The target is a bacterial peptidyl-prolyl cis-trans isomerase.

Target sequence: MSTDNVDELQVIDHTQGEGDEAVSGKSIVVHYSGWLYDEVGTDNKGSKFDSSLDRNDPFSFVLGAGMVIKGWDQGFAGMKVGGKRTLIIPADMGYGAAGAGGVIPPNATLVFEVELLEVRG

Starting antibody Fv, with each chain numbered sequentially: VH: QVQLKQSGPGLVQPGGSLSITCTVSGFSLDYGSTHWVRQSPGKGLEWLGVIFRSDLEFYNTPFTSRLSINKDNSKSQVFFKMNSLQSNDTAIYYCARIEYYYGSADLYWGQGTLVTVSA VL: DIQMTQSPVILSVSPGERVSFSCRASQSVYNNLHWYQQRTNGSPRLLIKYTSESLSGIPSRFSGSGSGTDFTLSINSVESEDIADYYCQQTIDFPLTFGAGTKLELK

Here is the predicted structure of the unmutated complex.
């Protein structure tokens, strides 16, 4: 259980895109950076655990399919290509009590900065 | 460790049906996808279709009329059914699982199921 | 559909030589390109994921490089147990597609 009072997905749009819209069932290509949530950290960011930008290696997935955490499936929906968002994802929409890969601890709230690069298919 | 165990092997009459169960053990993340791939001397590795946790399904076009994929999440099982098999459907059939986490994925393969379609 | 073209069809090398396998995609797959090894009577074995990511249990002599449409798998010093077929696969678009493979054999 998170102690940070983040109970639901928070979606904060920074840039509205002008291209194709990310809709459920479409494959999308994105950039992301991820941090553990820190209530007192700058922009609520604690430790950074990954970034696709560092390698210029975009990630792709089928939106709404359950390929990724629920916070991503819901948080990317409605973005348009060129858009940028911050997603604050409570643990039950992230990796829950299990955590992930020894990097994300149990019950972690996550912060992602994301950019939609392409809608395919 | 995630492991995929397939039922089989199979001997199928021409025109018959093939069913394969893929059982996932060793716990996987609560997301991802299960794919089916076959390998034959004439066509090599050929992707057949996928089912996601959300029940979305995609099939390779030549198989849309005769292939169905279903699952039972509570038993961690995925079911492959193909109808109307002919001799050129003789192949090794694999289930494979892609499990995603924070922008990466792990890929796992079953041991394969040899399916022979003989007159 | 994204076509994956592997070349050459057969590589014949002596033990200890460096070898490279080529894979071309008909359109950009970004880094969504994976390499498999398959020995005689074996199942496909993932060697490299996402173009260049190493996997536990895979010898360090295997490496991958490339981006977009052009990708390379390299073995920096071939060993006899490396005799196998090698396949590339893209995972960016459905249908997922594989190359036809390159056979590695010893001279």
């Amino acid at each position: 259980m998170s102690t940070d009072n983040v109970d639901e997905l928070q979606v904060i749009d920074h840039t509205q895109g002008e291209g194709d819209e990310a809709v459920s069932g479409k494959s999308i290509v994105v950039h992301y950076s991820g941090w553990l949530y820190d209530e007192v950290g700058t922009d609520n960011k604690g430790s950074k655990f990954d970034s696709s930008l560092d390698r210029n290696d975009p990630f792709s997935f089928v939106l709404g399919a359950g390929m990724v955490i629920k916070g991503w499936d819901q948080g990317f929906a409605g973005m348009k290509v060129g858009g940028k968002r911050t997603l604050i994802i409570p643990a039950d929409m992230g990796y829950g009590a299990a955590g992930a890969g020894g990097v994300i601890p149990p019950n972690a709230t996550l912060v992602f900065e994301v950019e939609l690069l392409e809608v395919r298919g | 460790q995630v492991q995929l165990k397939q039922s089989g092997p199979g001997l199928v009459q021409p025109g018959g049906s093939l069913s394969i169960t893929c059982t996932v053990s060793g716990f996987s993340l609560d997301y991802g996808s299960t794919h089916w791939v076959r390998q034959s001397p004439g066509k090599g590795l050929e992707w057949l279709g996928v089912i996601f946790r959300s029940d979305l399904e995609f099939y390779n076009t030549p198989f849309t009329s005769r292939l169905s994929i279903n699952k039972d999440n509570s038993k961690s099982q995925v079911f492959f059914k193909m109808n109307s098999l002919q001799s050129n459907d003789t192949a090794i059939y694999y289930c494979a699982r892609i499990e995603y986490y924070y922008g990466s994925a792990d890929l796992y393969w079953g041991q394969g199921t040899l399916v022979t379609v003989s007159a | 559909d994204i076509q994956m073209t592997q070349s050459p069809v057969i590589l014949s090398v002596s033990p200890g030589e460096r070898v490279s396998f080529s894979c071309r995609a008909s359109q950009s797959v970004y880094n969504n390109l994976h390499w498999y090894q398959q020995r005689t009577n074996g199942s496909p074995r993932l060697l490299i994921k996402y173009t260049s990511e190493s996997l536990s249990g895979i010898p360090s002599r295997f490496s991958g490089s490339g981006s977009g449409t052009d990708f390379t798998l390299s073995i920096n010093s071939v060993e006899s147990e490396d005799i196998a077929d090698y396949y590339c696969q893209q995972t960016i678009d459905f249908p997922l597609t594989f190359g036809a493979g390159t056979k590695l054999e010893l001279k």

Every structure here is predicted, and every outcome is a computer model's judgment of that structure, not a measurement.

## Heavy R53Q

What happens when heavy R53, which only grazes target A65, G66, V68 and K70, becomes a neutral glutamine?

The design ranks worse, so the starting antibody remains the baseline. Heavy Q53 rests against target G66, and light S28 gains a backbone hydrogen bond to target R120. However, heavy G32 loses its backbone bond to target G66, and heavy Y31 leaves target V68 and Y95. Disturbing that neighboring loop may outweigh the gains.

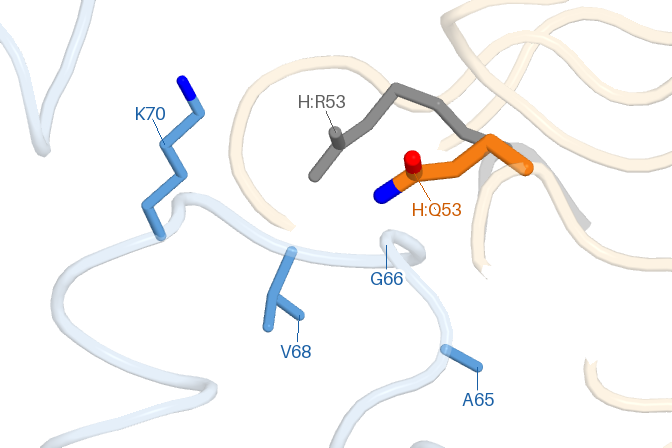
Heavy R53Q, with the old side chain in gray, the new one in orange, and target A65, G66, V68 and K70 in blue. Dashes in these pictures mark polar contacts in a single prediction; a bond that most other predictions lack is treated as absent in the text.

## Light Y30H

Light Y30 lies against target V29 and P58 and hydrogen-bonds to target E118. Can histidine do the same job?

This trial ranks far worse and is dropped. The variant cannot be placed reliably on the target, so its contacts are unknown. Histidine's smaller, more polar ring may be unable to cover the hydrophobic pair while reaching the glutamate.

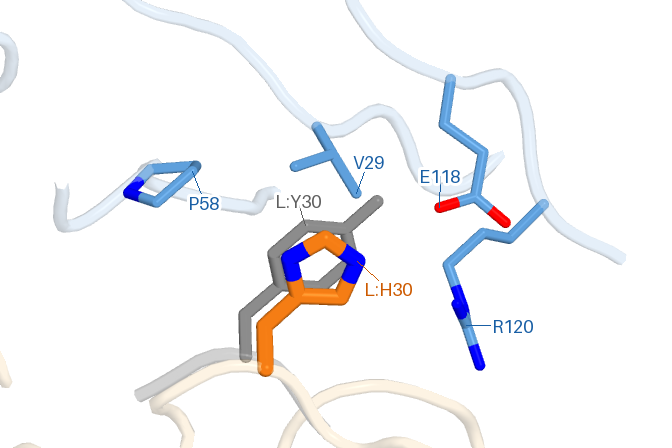
Light Y30H, laid onto the earlier pose, near target V29, P58, E118 and R120.

## Heavy Y31Q + heavy L56M + light L55D

Heavy Y31 touches target V68, I69 and Y95, heavy L56 touches target A65, and light L55 has no lasting contact with the target. How do glutamine, methionine and aspartate fare in their places?

Together they rank better and become the baseline. Heavy Q31 lies along target G66, M67 and V68, heavy M56 spreads across target G25, G64 and A65, and light D55 stays out of contact. Heavy Y102 picks up target V103 and light S28 bonds to target R120, while backbone bonds from heavy G32 to target G66 and heavy Y102 to target Y32 disappear. Flexible methionine may suit the glycine-rich surface, but no single replacement can take the credit.

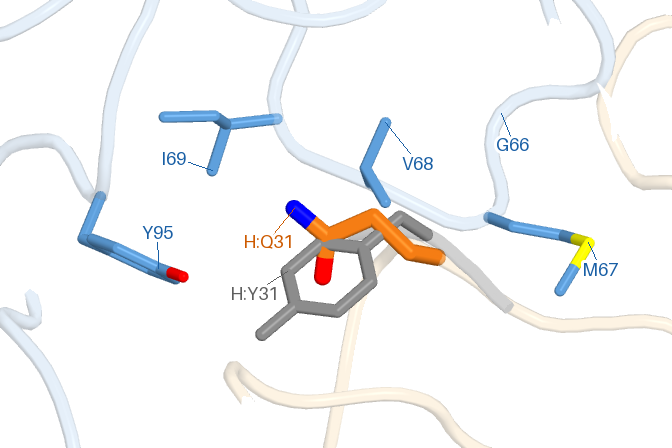
Heavy Y31Q beside target G66, M67, V68, I69 and Y95.

## Light I92T

Light I92 leans on target S60 and R120, and its backbone hydrogen-bonds to target S27. What does a polar threonine do here?

It ranks far worse, and isoleucine stays. Light T92 keeps the contacts with target S27 and R120 and trades packing against target S60 for a backbone bond to it. Meanwhile, light N32 loses its own bond to that serine, and heavy Y102 loses target V103. The isoleucine's nonpolar bulk probably supports the local fit in a way the new bond cannot.

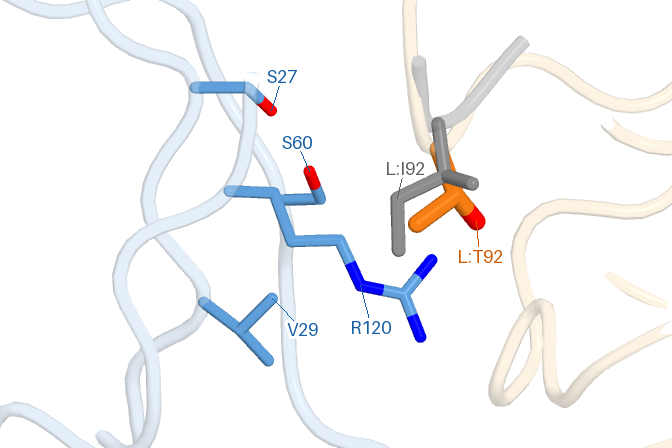
Light I92T among target S27, V29, S60 and R120.

## Heavy Q31A

Heavy Q31 now touches target G66, M67 and V68. What if it is trimmed to alanine?

The ranking is about the same, and the baseline keeps glutamine. Heavy A31 touches only target M67, which suggests that glutamine's other contacts add little. Whether removing the original tyrosine helped remains open.

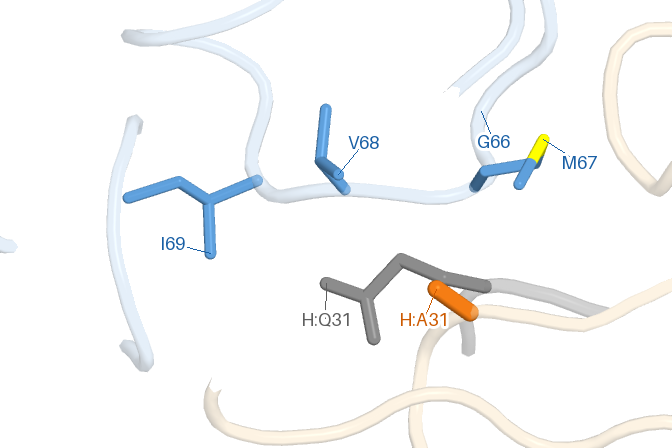
Heavy Q31A beside target G66, M67, V68 and I69.

## Heavy F58L

The ring of heavy F58 covers target G25 and V62. How does leucine, another hydrophobic residue, compare?

Leucine ranks worse and is not kept. It makes no sustained contact with the target, and heavy M56 and Y102 lose target G64 and V103, respectively. Light I92 gains target V29, while the bond to target S27 passes from its backbone to light D93. The likely problem is reach, since leucine is shorter and lacks a broad, flat face.

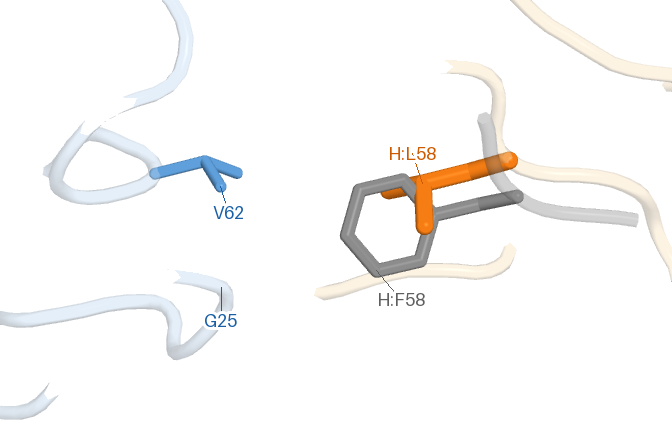
Heavy F58L with target G25 and V62.

## Heavy R53W

In the current baseline, heavy R53 just brushes target A65. What does a bulky tryptophan make of this position?

The variant ranks worse, leaving the baseline unchanged. Heavy W53 hydrogen-bonds to the backbone of target G64, but the antibody shifts. Heavy F52 moves from target V62 and M67 to target G25 and G64, heavy M56 gains target S24, and heavy S54 loses a bond to the backbone of target A65. Accommodating the large ring seems to pull the loop out of a better arrangement.

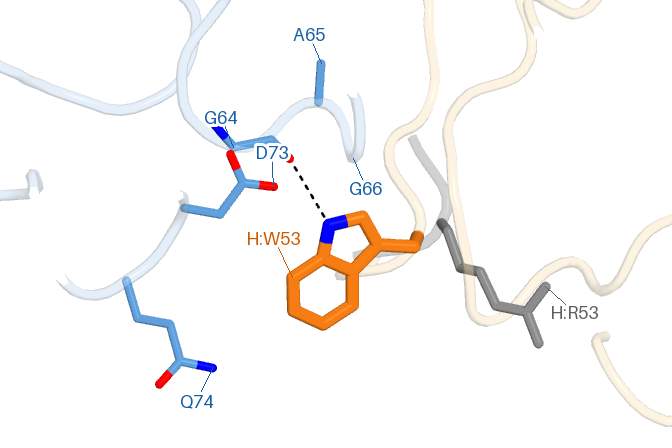
Heavy R53W, with the old binder laid onto the new pose, near target G64, A65, G66, D73 and Q74.

## Heavy M56W + heavy Y102M + light Y30N

Heavy M56 covers target G25, G64 and A65, and heavy Y102 sits among target F49, D50, Y95, A100, V103 and I104. Light Y30 spans target V29, P58 and E118. What if they become tryptophan, methionine and asparagine?

The combination ranks far worse and is discarded. With no trustworthy pose, contacts cannot explain the result. Losing light Y30 is a plausible cause, given the histidine trial, but either heavy replacement could contribute.

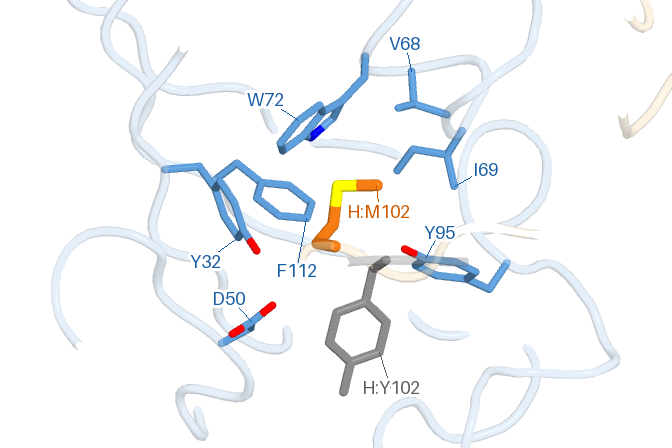
Heavy Y102M with target Y32, D50, V68, I69, W72, Y95 and F112.

## Heavy F52Y

Heavy F52 rests on target V62, A65 and M67. Does adding a hydroxyl to its ring matter?

Tyrosine ranks better and joins the baseline. Heavy Y52 still touches target A65 and M67, but it loses target V62 and shows no new hydrogen bond, so the contacts do not explain the gain. Perhaps the hydroxyl suits a partly exposed edge while the ring preserves the main packing.

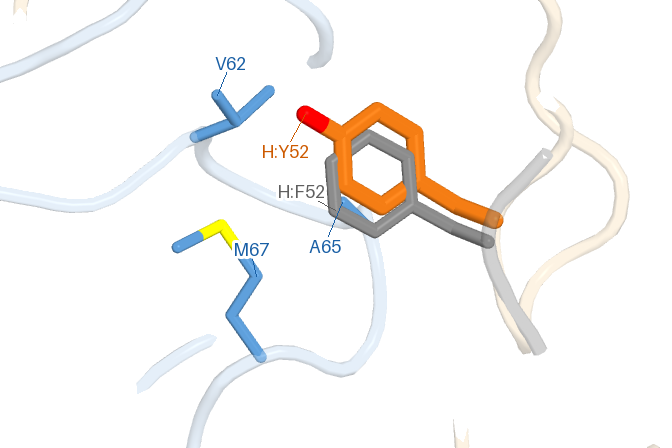
Heavy F52Y near target V62, A65 and M67.

## Light N31K

Light N31 hydrogen-bonds to target D57. What comes of putting a positive lysine opposite that aspartate?

The ranking hardly moves, and asparagine is retained. Light K31 only skims target D57, with no salt bridge. Any charge attraction may simply offset the lost hydrogen bond.

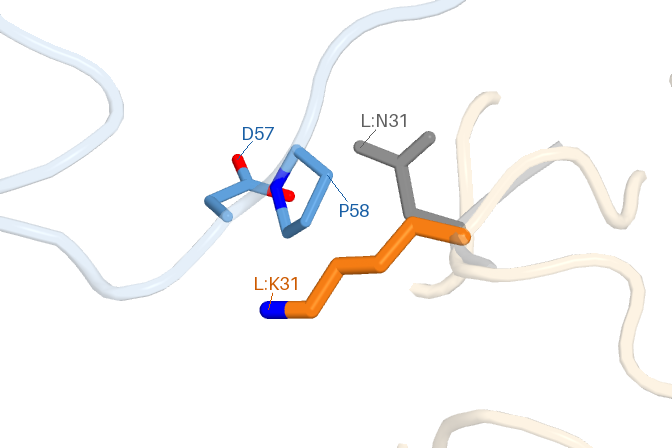
Light N31K beside target D57 and P58.

## Heavy S54T + heavy M56F + light D93S

Heavy S54 bonds to the backbone of target G64 and A65, and heavy M56 covers those residues along with target S24 and G25. Light D93 forms a salt bridge with target R120 and bonds to the backbone of target G121. How do threonine, phenylalanine and serine perform instead?

They rank far worse, and none is carried forward. No dependable pose emerges to show why. Bulkier heavy-chain residues could crowd the target backbone, and serine removes a favorable charge, but this trial cannot separate those effects.

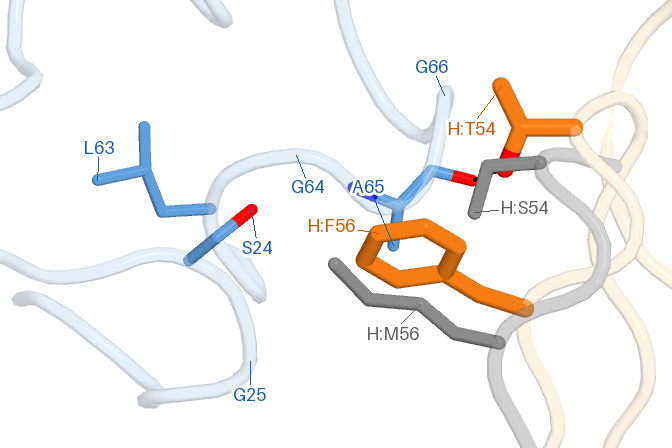
Heavy S54T + heavy M56F near target S24, G25, L63, G64, A65 and G66.

## Heavy Y102P

Heavy Y102 nestles against target F49, D50, Y95 and V103 and hydrogen-bonds to the aspartate. What happens with a rigid proline in its place?

The design ranks far worse, so tyrosine stays. Heavy P102 touches only target Y95 and A100. Bonds from heavy S54 to target G64 and from light N31 to target D57 also vanish. Proline probably leaves this aromatic pocket underfilled, and it may distort the loop too.

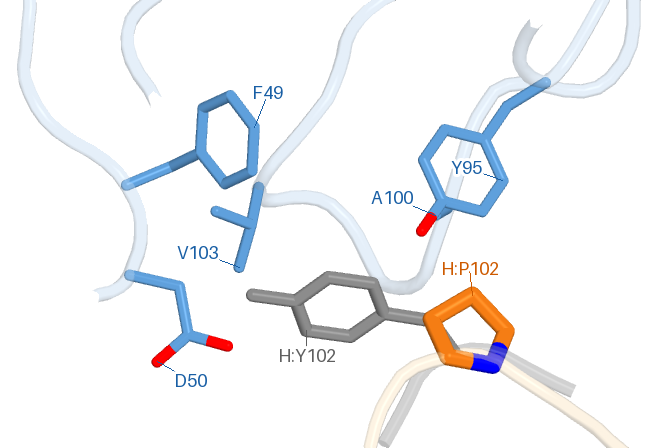
Heavy Y102P with target F49, D50, Y95, A100 and V103.

## Heavy R53D

Heavy R53 now lies against target G66. What if aspartate reverses its charge?

This replacement ranks better and enters the baseline. The contacts offer no explanation: heavy D53 has no persistent partner on the target, and heavy S54 loses its bond to target G64 and its backbone-to-backbone bond with target A65. A short, negative side chain may benefit from nearby target K70 without crowding the loop. Glutamine and tryptophan are both larger and uncharged, which fits this idea, although they were tried on earlier baselines.

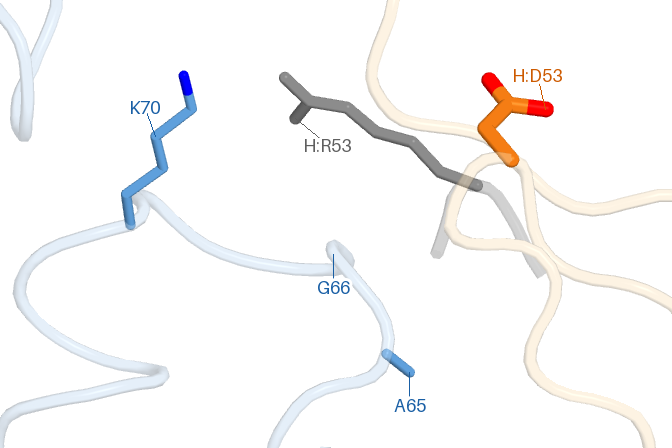
Heavy R53D near target A65, G66 and K70.

## Heavy Y102W + light S28D + light Y30K

Heavy Y102 contacts target F49, D50, Y95, A100 and V103. The backbone of light S28 bonds to target R120, and light Y30 still meets target V29, P58 and E118. How do tryptophan, aspartate and lysine change things?

The trio ranks worse, and the baseline stands. Heavy W102 reaches target Y32, W72 and F112 but gives up target A100 and V103, while light D28 keeps the backbone bond. Light K30 forms a salt bridge with target E118, yet loses target P58 and sits close to the like-charged target R120. Elsewhere, heavy Q31 gains packing with target V68, and light D93 trades its bond to target G121 for a salt bridge with target R120. Replacing light Y30 may again be the cost, so tryptophan's own effect is unresolved.

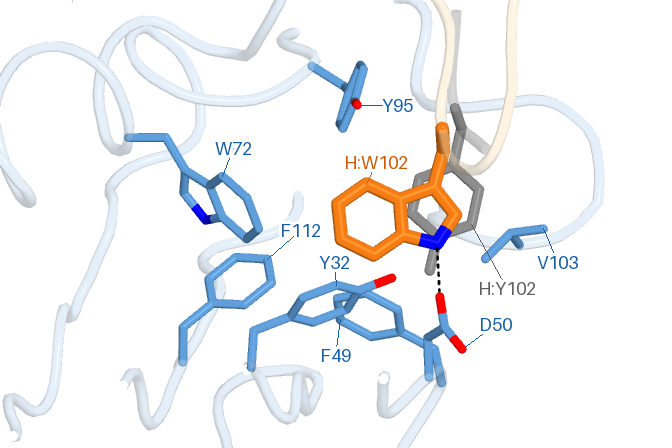
Heavy Y102W among target Y32, F49, D50, W72, Y95, V103 and F112.

## What this target wants

The best design carries heavy Y31Q + heavy F52Y + heavy R53D + heavy L56M + light L55D. It ranks far better than the starting antibody, and its interface is predicted with confidence.

Final sequence: VH: QVQLKQSGPGLVQPGGSLSITCTVSGFSLDQGSTHWVRQSPGKGLEWLGVIYDSDMEFYNTPFTSRLSINKDNSKSQVFFKMNSLQSNDTAIYYCARIEYYYGSADLYWGQGTLVTVSA VL: DIQMTQSPVILSVSPGERVSFSCRASQSVYNNLHWYQQRTNGSPRLLIKYTSESDSGIPSRFSGSGSGTDFTLSINSVESEDIADYYCQQTIDFPLTFGAGTKLELK

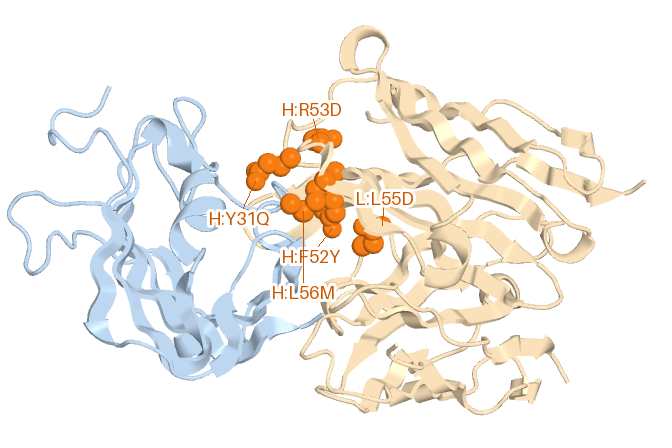
The final complex, with the target in pale blue, the antibody in pale orange, and side chains that differ from the start as orange spheres.

The predictions favor keeping large side chains at the positions that appear to carry the interface. These are tyrosine at heavy 102 against target F49, D50 and Y95, tyrosine at light 30 across target V29, P58 and E118, isoleucine at light 92 beside target R120, and phenylalanine at heavy 58 over target G25 and V62. A smaller residue at any one of them ranks worse, in most cases far worse.

Around the target loop from G64 to M67, the predictions prefer tyrosine at heavy 52 and a short, acidic aspartate at heavy 53. Serine at heavy 54, methionine at heavy 56 and aspartate at light 93 fit the modelled interface, though these positions are only varied in combinations. Heavy 31 tolerates alanine, and light 31 tolerates lysine.

For predicted binding, avoid proline at heavy 102, glutamine or tryptophan at heavy 53, and giving up established packing for a new polar contact. An added contact can cost more if it displaces the neighbors, so judge each replacement by what happens across the whole interface.